Client: The target is a DUF3343 domain-containing protein from Eubacteriales Family XIII. Incertae Sedis, or possibly one domain of it.

Target sequence: MSRANLEDSFFAMVFSCTTDTIETERTMQKNFKTMIIPTPREISKSCGFAIRFSDVDEEALVQSARGLEVPHALYRLSAKDEGGMRTARLIEDVS

Starting antibody Fv, numbered sequentially along each chain: VH: QVQLQQWGAGLLKPSETLSLTCGVYGESARGKLWSWVRQPPGKRLEWIGEIFNRGITNYHPSLKSRVTISLDMSKNQFSLNLTSVTAADTAVYFCARLHLIPPNSKAPWGQGTLVTVSS VL: DIQMTQSPSFVSASVGDRVTITCRASQGVGNFLAWYQQKPGKAPKLVIYAADDLKSGVPSRFSGSGSGTEFTLTISSLQPEDFATYYCQHSLRSISFGQGTKLEIK

Predicted structure:
Amino acid sequence: MSRANLEDSFFAMVFSCTTDTIETERTMQKNFKTMIIPTPREISKSCGFAIRFSDVDEEALVQSARGLEVPHALYRLSAKDEGGMRTARLIEDVS
Amino acid sequence: QVQLQQWGAGLLKPSETLSLTCGVYGESARGKLWSWVRQPPGKRLEWIGEIFNRGITNYHPSLKSRVTISLDMSKNQFSLNLTSVTAADTAVYFCARLHLIPPNSKAPWGQGTLVTVSS
Amino acid sequence: DIQMTQSPSFVSASVGDRVTITCRASQGVGNFLAWYQQKPGKAPKLVIYAADDLKSGVPSRFSGSGSGTEFTLTISSLQPEDFATYYCQHSLRSISFGQGTKLEIK
């Protein structure tokens, strides 16, 4: 488990299959702190695992993601509210 | 396998608009960053700008007021317009893919187009 | 804007020599760094991407190293086809190129 508080806001990248999630996470950890997580329930269309990014510059992450050949979508997840729910804001869908 | 082929007029008079087109073959141009780069004779490569999908562009600040890059998804082509050209715009112009993430090493470049701005 | 400075600007070397070219970024670019080979009248060709990953089909005598602000391209034993101009390029948020290093036969 990374040091990141799971209650904090974060970026999540989702894919259509688990193989893409695993291979992309291995690639992107060269430049970003990454963790594979269960796909947040606030994100409806994806495989069961996503990449969480910690301590990232959104602009650098978005530009790096545009270098990927695989279909993906990038979201910003808000901190949890009092009911334990997050808001998922779509940043970019490349499917 | 991705291939880029480019075309457009190579001889311009001062104040005219440079217009080049790059065709993307072997894959869809959607979902990738596409760049224009130029190289004045005997000098370094200079990045002009890039486009991602329809309408998301990033231009070099020194050229921003004169540059438009467009992407036509129906033709799988992207283009460069550079207005108000001068002799300083004389260069070989390339279209290319410059944002690369492992294990993706596809790095296609167009063949280059010499654009000469006459005096 | 992130400035890329290469050194040396010019190398004169013989077949079989080991050559090292350095690229320095004015700000950290992580591993968003590529090396290109360009011959006269041709488009550049990718040699190294992501600082140290060899492009498929490029001979193993080419290697890249570094991260952040300082990077090197090494050719362990020069071959006749390696004489060209070499450029580094960052791709963090925008693109810029080094001024180039011309590698000529001695």

Consultant: Every structure and binding effect here is computed, so treat each as a plausible estimate rather than a measurement.

Client: What does heavy-chain E50Y do?

Consultant: The predicted effect is positive, and this variant becomes the template. Glu50 in CDR-H2 only grazes the target's Gln63, whereas tyrosine hydrogen-bonds to Gln63 and Arg66 and rests against the arginine. A long aromatic side chain with a polar tip appears to suit this helix. CDR-H3 and CDR-L3 also gain contacts along it, although heavy-chain Leu33 and Phe52 lose some packing.

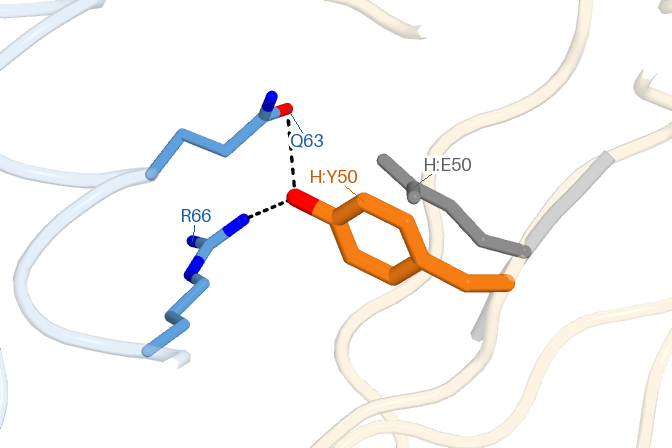
Heavy-chain E50Y beside target Gln63 and Arg66, with the old side chain gray, the new one orange and target residues blue. Here and below, any dashes link polar atoms that lie close in one sampled model; the text goes by what most predictions agree on, which may be fewer bonds.

Client: What about heavy-chain N53L with light-chain L92D+I95Y?

Consultant: The predicted effect is strongly negative. No reliable binding arrangement emerges, so there are no new contacts to read. In the template, light-chain Leu92 lies against target Ala60, while the other two positions hardly reach the target. Aspartate may be a poor partner for alanine, especially near the target's acidic Asp57 and Glu59, but its share is unknown.

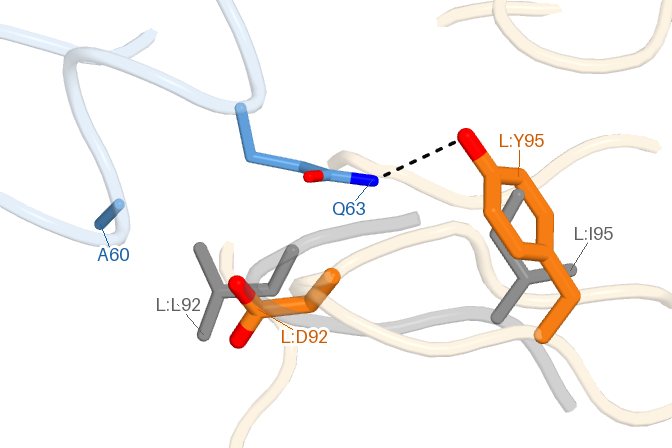
Light-chain L92D+I95Y with target Ala60 and Gln63.

Client: And heavy-chain L33Q with light-chain D52G+S94V?

Consultant: Here the predicted effect is negative. Heavy-chain Gln33 improves on leucine's faint contact, hydrogen-bonding to target Gln63 and packing against Arg66. However, light-chain Asp52 and its neighbor Asp53 both lose their salt bridges to target Lys30, and position 94 loses its backbone hydrogen bond to Gln63. Those losses plausibly outweigh the gains.

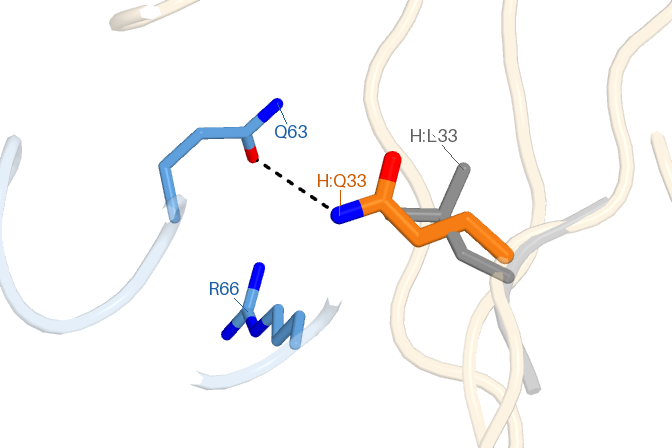
Heavy-chain L33Q with target Gln63 and Arg66.

Client: How does heavy-chain F52W fare with light-chain G30H+L92Y?

Consultant: Its predicted effect is negative, although the mutated positions look well engaged. Heavy-chain Trp52 adds target Glu92 to phenylalanine's contacts with Arg66 and Val94. Light-chain His30 hydrogen-bonds to the target's Asn31 backbone, and Tyr92 still meets Ala60. Meanwhile, heavy-chain Tyr50, Leu100 and Pro102 lose packing on target Arg66, Gly67 and Thr27, respectively. The bulkier side chains may disturb the fit elsewhere.

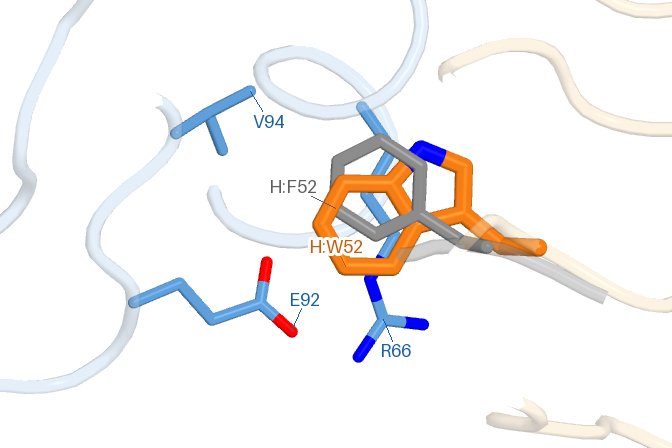
Heavy-chain F52W with target Arg66, Glu92 and Val94.

Client: What comes of heavy-chain G31R+N104H with light-chain N31H+F32N?

Consultant: This set has a positive predicted effect and becomes the template. In CDR-H1, arginine reaches where glycine cannot, lying along target Pro71 and Val94 and hydrogen-bonding to the Ser95 backbone. Heavy-chain His104 turns a faint contact with target Glu69 into a hydrogen bond and packing. Light-chain His31 adds packing and a hydrogen bond at target Lys30, while Asn32 trades aromatic packing for a hydrogen bond to target Asn31. The broader grip probably helps, but no one mutation can be credited.

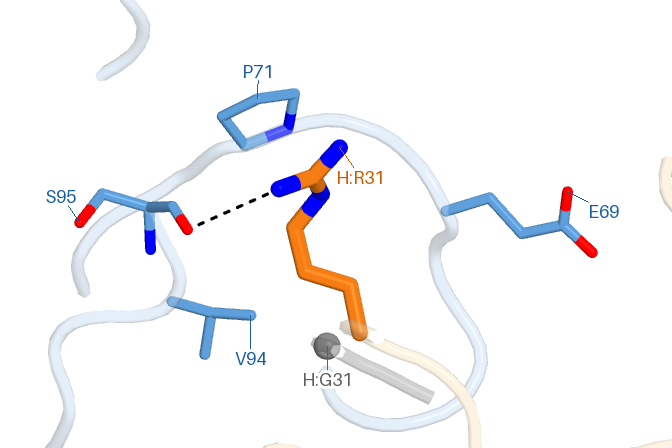
Heavy-chain G31R with target Glu69, Pro71, Val94 and Ser95.

Client: What does light-chain S91K do on its own?

Consultant: The predicted effect is negative. Ser91 in CDR-L3 uses its backbone to hydrogen-bond to target Gln63. Lysine bonds to both that glutamine's side chain and its backbone, but the antibody shifts, and CDR-H1 loses contacts with target Glu69, Pro71 and Ser95. Accommodating the long side chain seems to cost more than it earns.

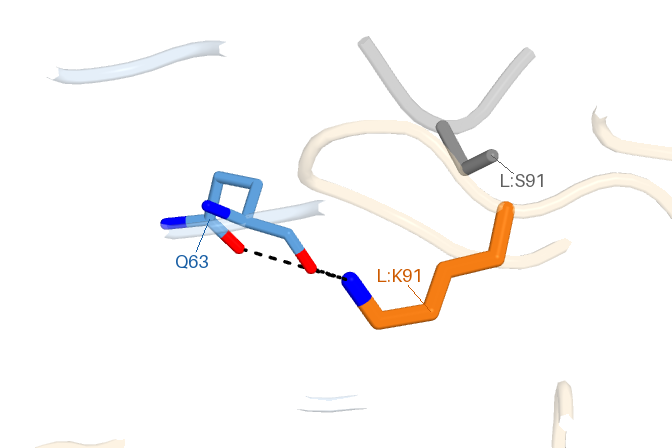
Light-chain S91K with target Gln63.

Client: And heavy-chain I56E with light-chain H31E+S91N+R93Y?

Consultant: The predicted effect comes out negative. Heavy-chain Glu56 replaces packing on target Glu92 with a like charge beside it. Light-chain Tyr93 hydrogen-bonds to target Asp57 but gives up arginine's salt bridge there. Light-chain Glu31 swaps histidine's contacts with target Lys30 for a salt bridge, and Asn91 keeps the backbone bond to Gln63. Poorer charge matching at the two acidic target residues is a reasonable suspect.

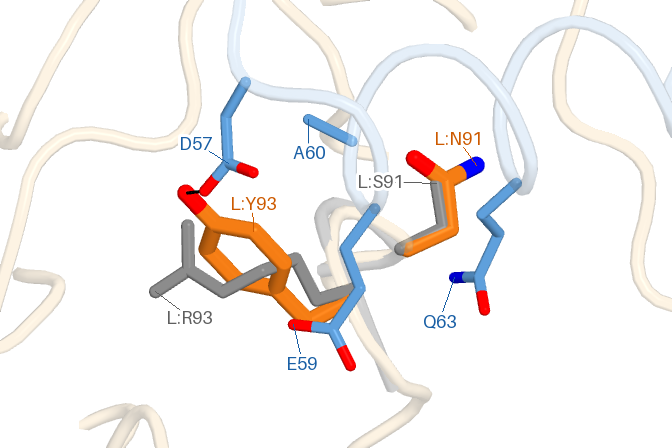
Light-chain R93Y+S91N with target Asp57, Glu59, Ala60 and Gln63.

Client: What about heavy-chain Y50P+P103L with light-chain L92Y?

Consultant: This variant has a strongly negative predicted effect. Heavy-chain Pro50 cannot make tyrosine's hydrogen bonds to target Gln63 and Arg66, and proline may also distort the antibody's strand. Heavy-chain Leu103 adds target Leu68 to its Thr27 contact, but nearby Ile101 comes off Thr27 and Met28. Light-chain Tyr92 meets target Ala60 as leucine does.

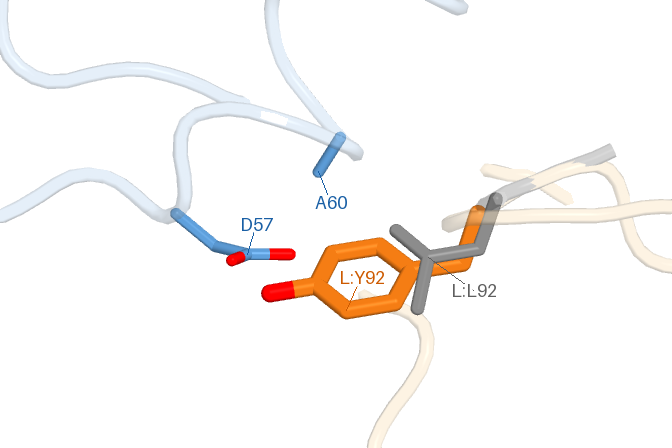
Light-chain L92Y with target Asp57 and Ala60.

Client: What happens with heavy-chain I101N alone?

Consultant: The predicted effect is neutral, so the template stays. Ile101 in CDR-H3 nestles among target Thr27, Met28, Ser64, Gly67 and Leu68, while asparagine only brushes a few of them. Losing that much packing might be expected to hurt, and the contacts do not explain the tolerance.

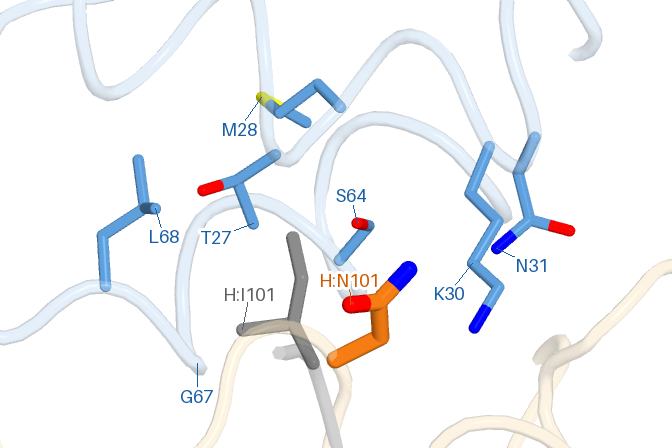
Heavy-chain I101N with target Thr27, Met28, Lys30, Asn31, Ser64, Gly67 and Leu68.

Client: How about heavy-chain R31H+I101V with light-chain V29A+A50P?

Consultant: Together they have a negative predicted effect. Heavy-chain His31 touches target Ser95 but lacks arginine's hydrogen bond and its packing on Pro71 and Val94. Heavy-chain Val101 covers less than isoleucine, and light-chain position 29 stays marginal. Light-chain Pro50 has no backbone NH and loses alanine's hydrogen bond to target Lys30, while Asp52's salt bridge goes too. Since position 101 tolerates asparagine, the other losses look likelier causes.

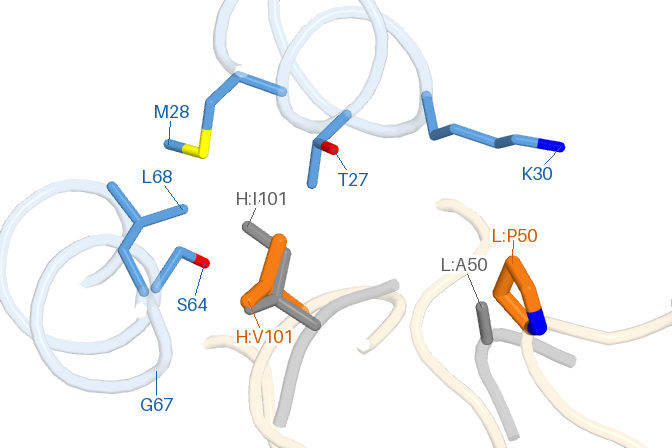
Heavy-chain I101V and light-chain A50P with target Thr27, Met28, Lys30, Ser64, Gly67 and Leu68.

Client: And heavy-chain R30F?

Consultant: The predicted effect is negligible, and the mutation is not kept. Arg30 in CDR-H1 hydrogen-bonds to the backbone of target Ser95, which phenylalanine merely skims. That bond seems dispensable, perhaps because heavy-chain Arg31 also holds Ser95.

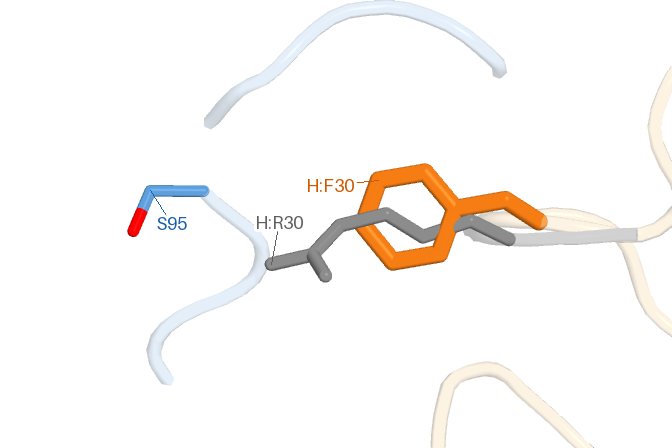
Heavy-chain R30F with target Ser95.

Client: What does heavy-chain R31G+Y50E+N53R do?

Consultant: Overall the predicted effect is neutral, leaving the template unchanged. Restoring the original glycine and glutamate removes the grip on target Pro71, Val94 and Ser95 and tyrosine's bonds to Gln63 and Arg66. Arg53 replaces a barely engaged asparagine and forms a salt bridge with target Glu92, despite lying near Arg66. The antibody shifts, and heavy-chain Phe52, Ile56 and Arg97 gain packing, which may compensate.

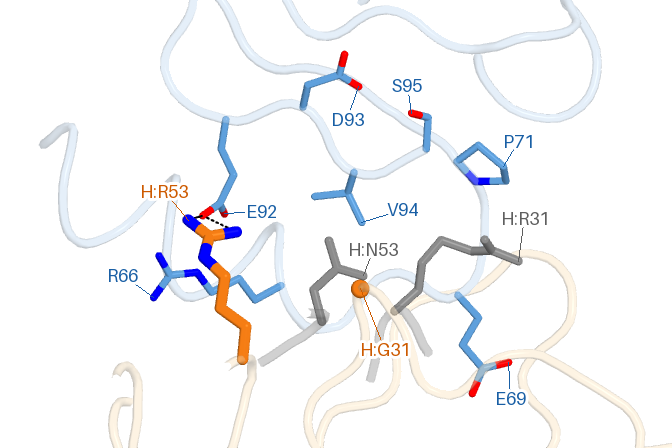
Heavy-chain R31G+N53R with target Arg66, Glu69, Pro71, Glu92, Asp93, Val94 and Ser95.

Client: And heavy-chain Y50E+I56T+I101L with light-chain N32F?

Consultant: For this combination the predicted effect is negative. Heavy-chain Glu50 bonds to target Gln63 but not Arg66, Thr56 leaves Glu92, and Leu101 misses Met28 and Ser64. Light-chain Phe32 exchanges a hydrogen bond for packing on the target's Asn31, Phe32 and Ser64. Light-chain Ser91 and Ser94 lose their backbone bonds to target Gln63, suggesting that without the tyrosine the central network loosens.

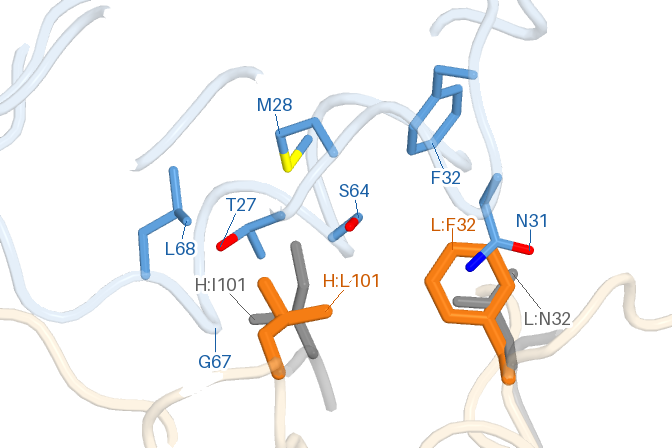
Heavy-chain I101L and light-chain N32F with target Thr27, Met28, Asn31, Phe32, Ser64, Gly67 and Leu68.

Client: What about heavy-chain R31L+L33F+Y50A with light-chain S91R?

Consultant: The predicted effect is severely negative, and no dependable complex is modelled. Heavy-chain leucine and alanine cannot supply the side-chain hydrogen bonds of Arg31 and Tyr50. Heavy-chain Phe33 adds bulk near target Arg66, and light-chain Arg91 is long and cationic like the unfavorable lysine. Any of these could contribute.

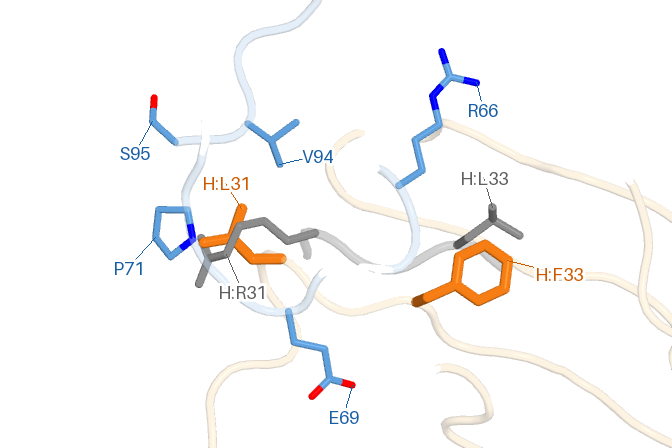
Heavy-chain R31L+L33F with target Arg66, Glu69, Pro71, Val94 and Ser95.

Client: How does heavy-chain L33T+F52W+I56W fare?

Consultant: It has a strongly negative predicted effect, with no trustworthy placement on the target. In the template, Leu33 grazes target Arg66, Phe52 covers Arg66 and Val94, and Ile56 meets Glu92. Two tryptophans may overcrowd this patch, though that remains an inference.

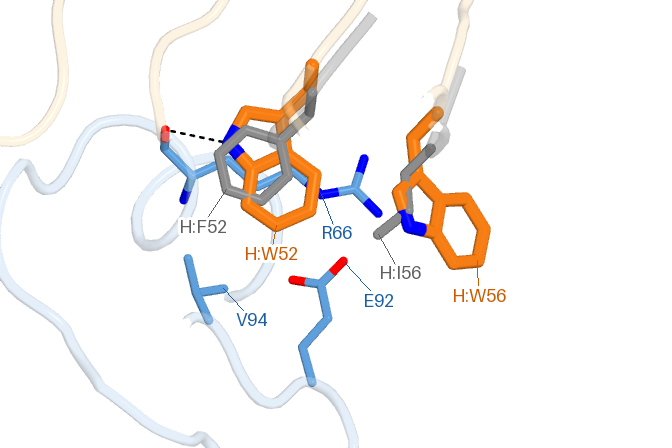
Heavy-chain F52W+I56W with target Arg66, Glu92 and Val94.

Client: And heavy-chain N53Q+P102A with light-chain N32F?

Consultant: The predicted effect is positive, making this the template. Heavy-chain Gln53, a carbon longer than asparagine, reaches the target's Asp93 backbone with a hydrogen bond and packs on Val94. Heavy-chain Ala102 settles against target Leu68 and Glu69, where proline only grazes Thr27, perhaps because CDR-H3 is freer to adjust. Light-chain Phe32 returns to the target's Asn31, Phe32 and Ser64. That reversion also occurs in an unfavorable variant, so credit belongs to the combination.

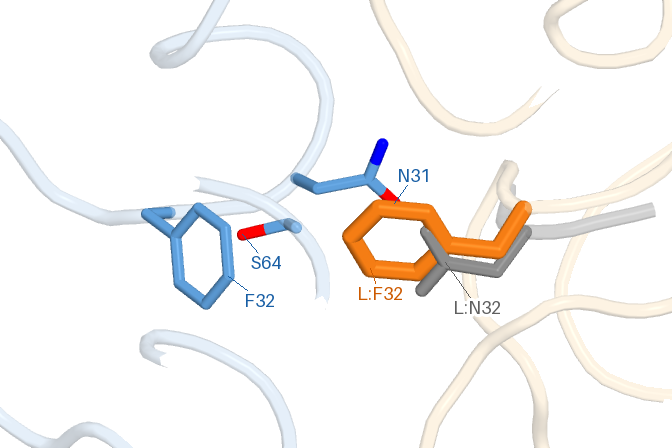
Light-chain N32F with target Asn31, Phe32 and Ser64.

Client: What does heavy-chain I56T do alone?

Consultant: Its predicted effect is essentially nil, and isoleucine stays. Both side chains now only skim target Arg66 and Glu92, so there is apparently little to gain or lose.

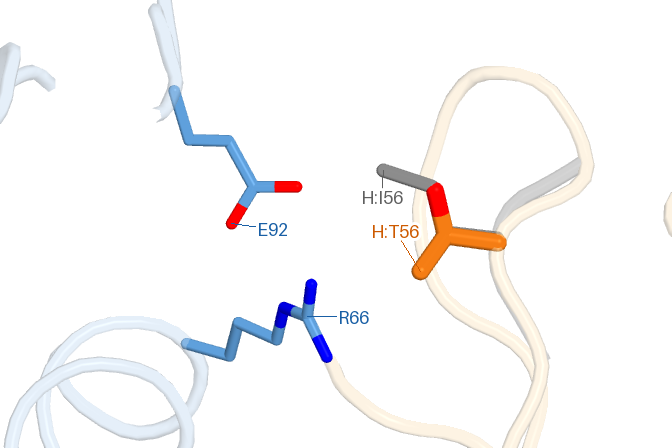
Heavy-chain I56T with target Arg66 and Glu92.

Client: What about heavy-chain K32Y+R54N with light-chain A50D+D52E?

Consultant: The predicted effect is sharply negative. Heavy-chain Tyr32 still packs on target Glu69 but lacks lysine's complementary charge. Heavy-chain Asn54 loses arginine's bond to the target's Asp93 backbone, and Gln53 lets go too. Light-chain Asp50 loses alanine's hold on target Lys30, and Glu52 fails to keep the salt bridge. Placement near that lysine seems to matter more than added negative charge.

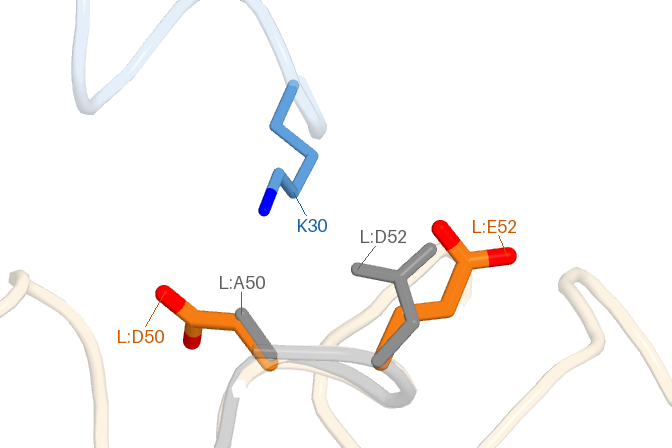
Light-chain A50D+D52E with target Lys30.

Client: Which design comes out best overall?

Consultant: The template carrying heavy-chain G31R+E50Y+N53Q+P102A+N104H and light-chain N31H, with light-chain Phe32 restored. Its predicted effect relative to the start is strongly positive, and its interface is modelled with confidence.

Its sequence is: VH: QVQLQQWGAGLLKPSETLSLTCGVYGESARRKLWSWVRQPPGKRLEWIGYIFQRGITNYHPSLKSRVTISLDMSKNQFSLNLTSVTAADTAVYFCARLHLIAPHSKAPWGQGTLVTVSS VL: DIQMTQSPSFVSASVGDRVTITCRASQGVGHFLAWYQQKPGKAPKLVIYAADDLKSGVPSRFSGSGSGTEFTLTISSLQPEDFATYYCQHSLRSISFGQGTKLEIK

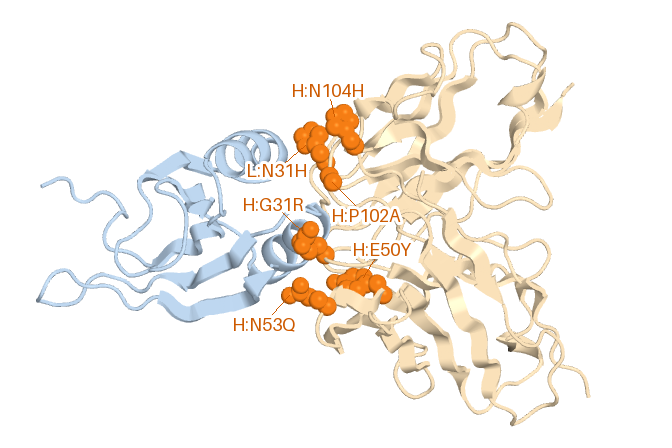
The whole final complex, with the target pale blue, the binder pale orange and side chains that differ from the start as orange spheres.

Client: So what does this target want from a binder?

Consultant: The predictions favor hydrogen bonds to the target's central Gln63 and Arg66, supplied by heavy-chain Tyr50 and the backbones of light-chain Ser91 and Ser94. Tyrosine has support from a single mutation, although a shifted arrangement does about as well without it.

Toward the target's C-terminus, they favor long polar side chains at heavy-chain 31, 53 and 54, with phenylalanine at 52. They also favor matched charges: light-chain Asp52 and Asp53 at target Lys30, light-chain Arg93 at Asp57, and heavy-chain Arg97 at Glu69. Light-chain His31, Phe32, Ala50 and Leu92 and a small heavy-chain residue 102 add close packing. Heavy-chain 30, 56 and 101 each tolerate the lone substitution tried.

The clearest thing to avoid is lysine at light-chain 91. On evidence from combined mutations only, the predictions also disfavor proline at position 50 of either chain, tryptophans in CDR-H2, acidic side chains facing acidic target residues, and anything that loosens the hold on Lys30.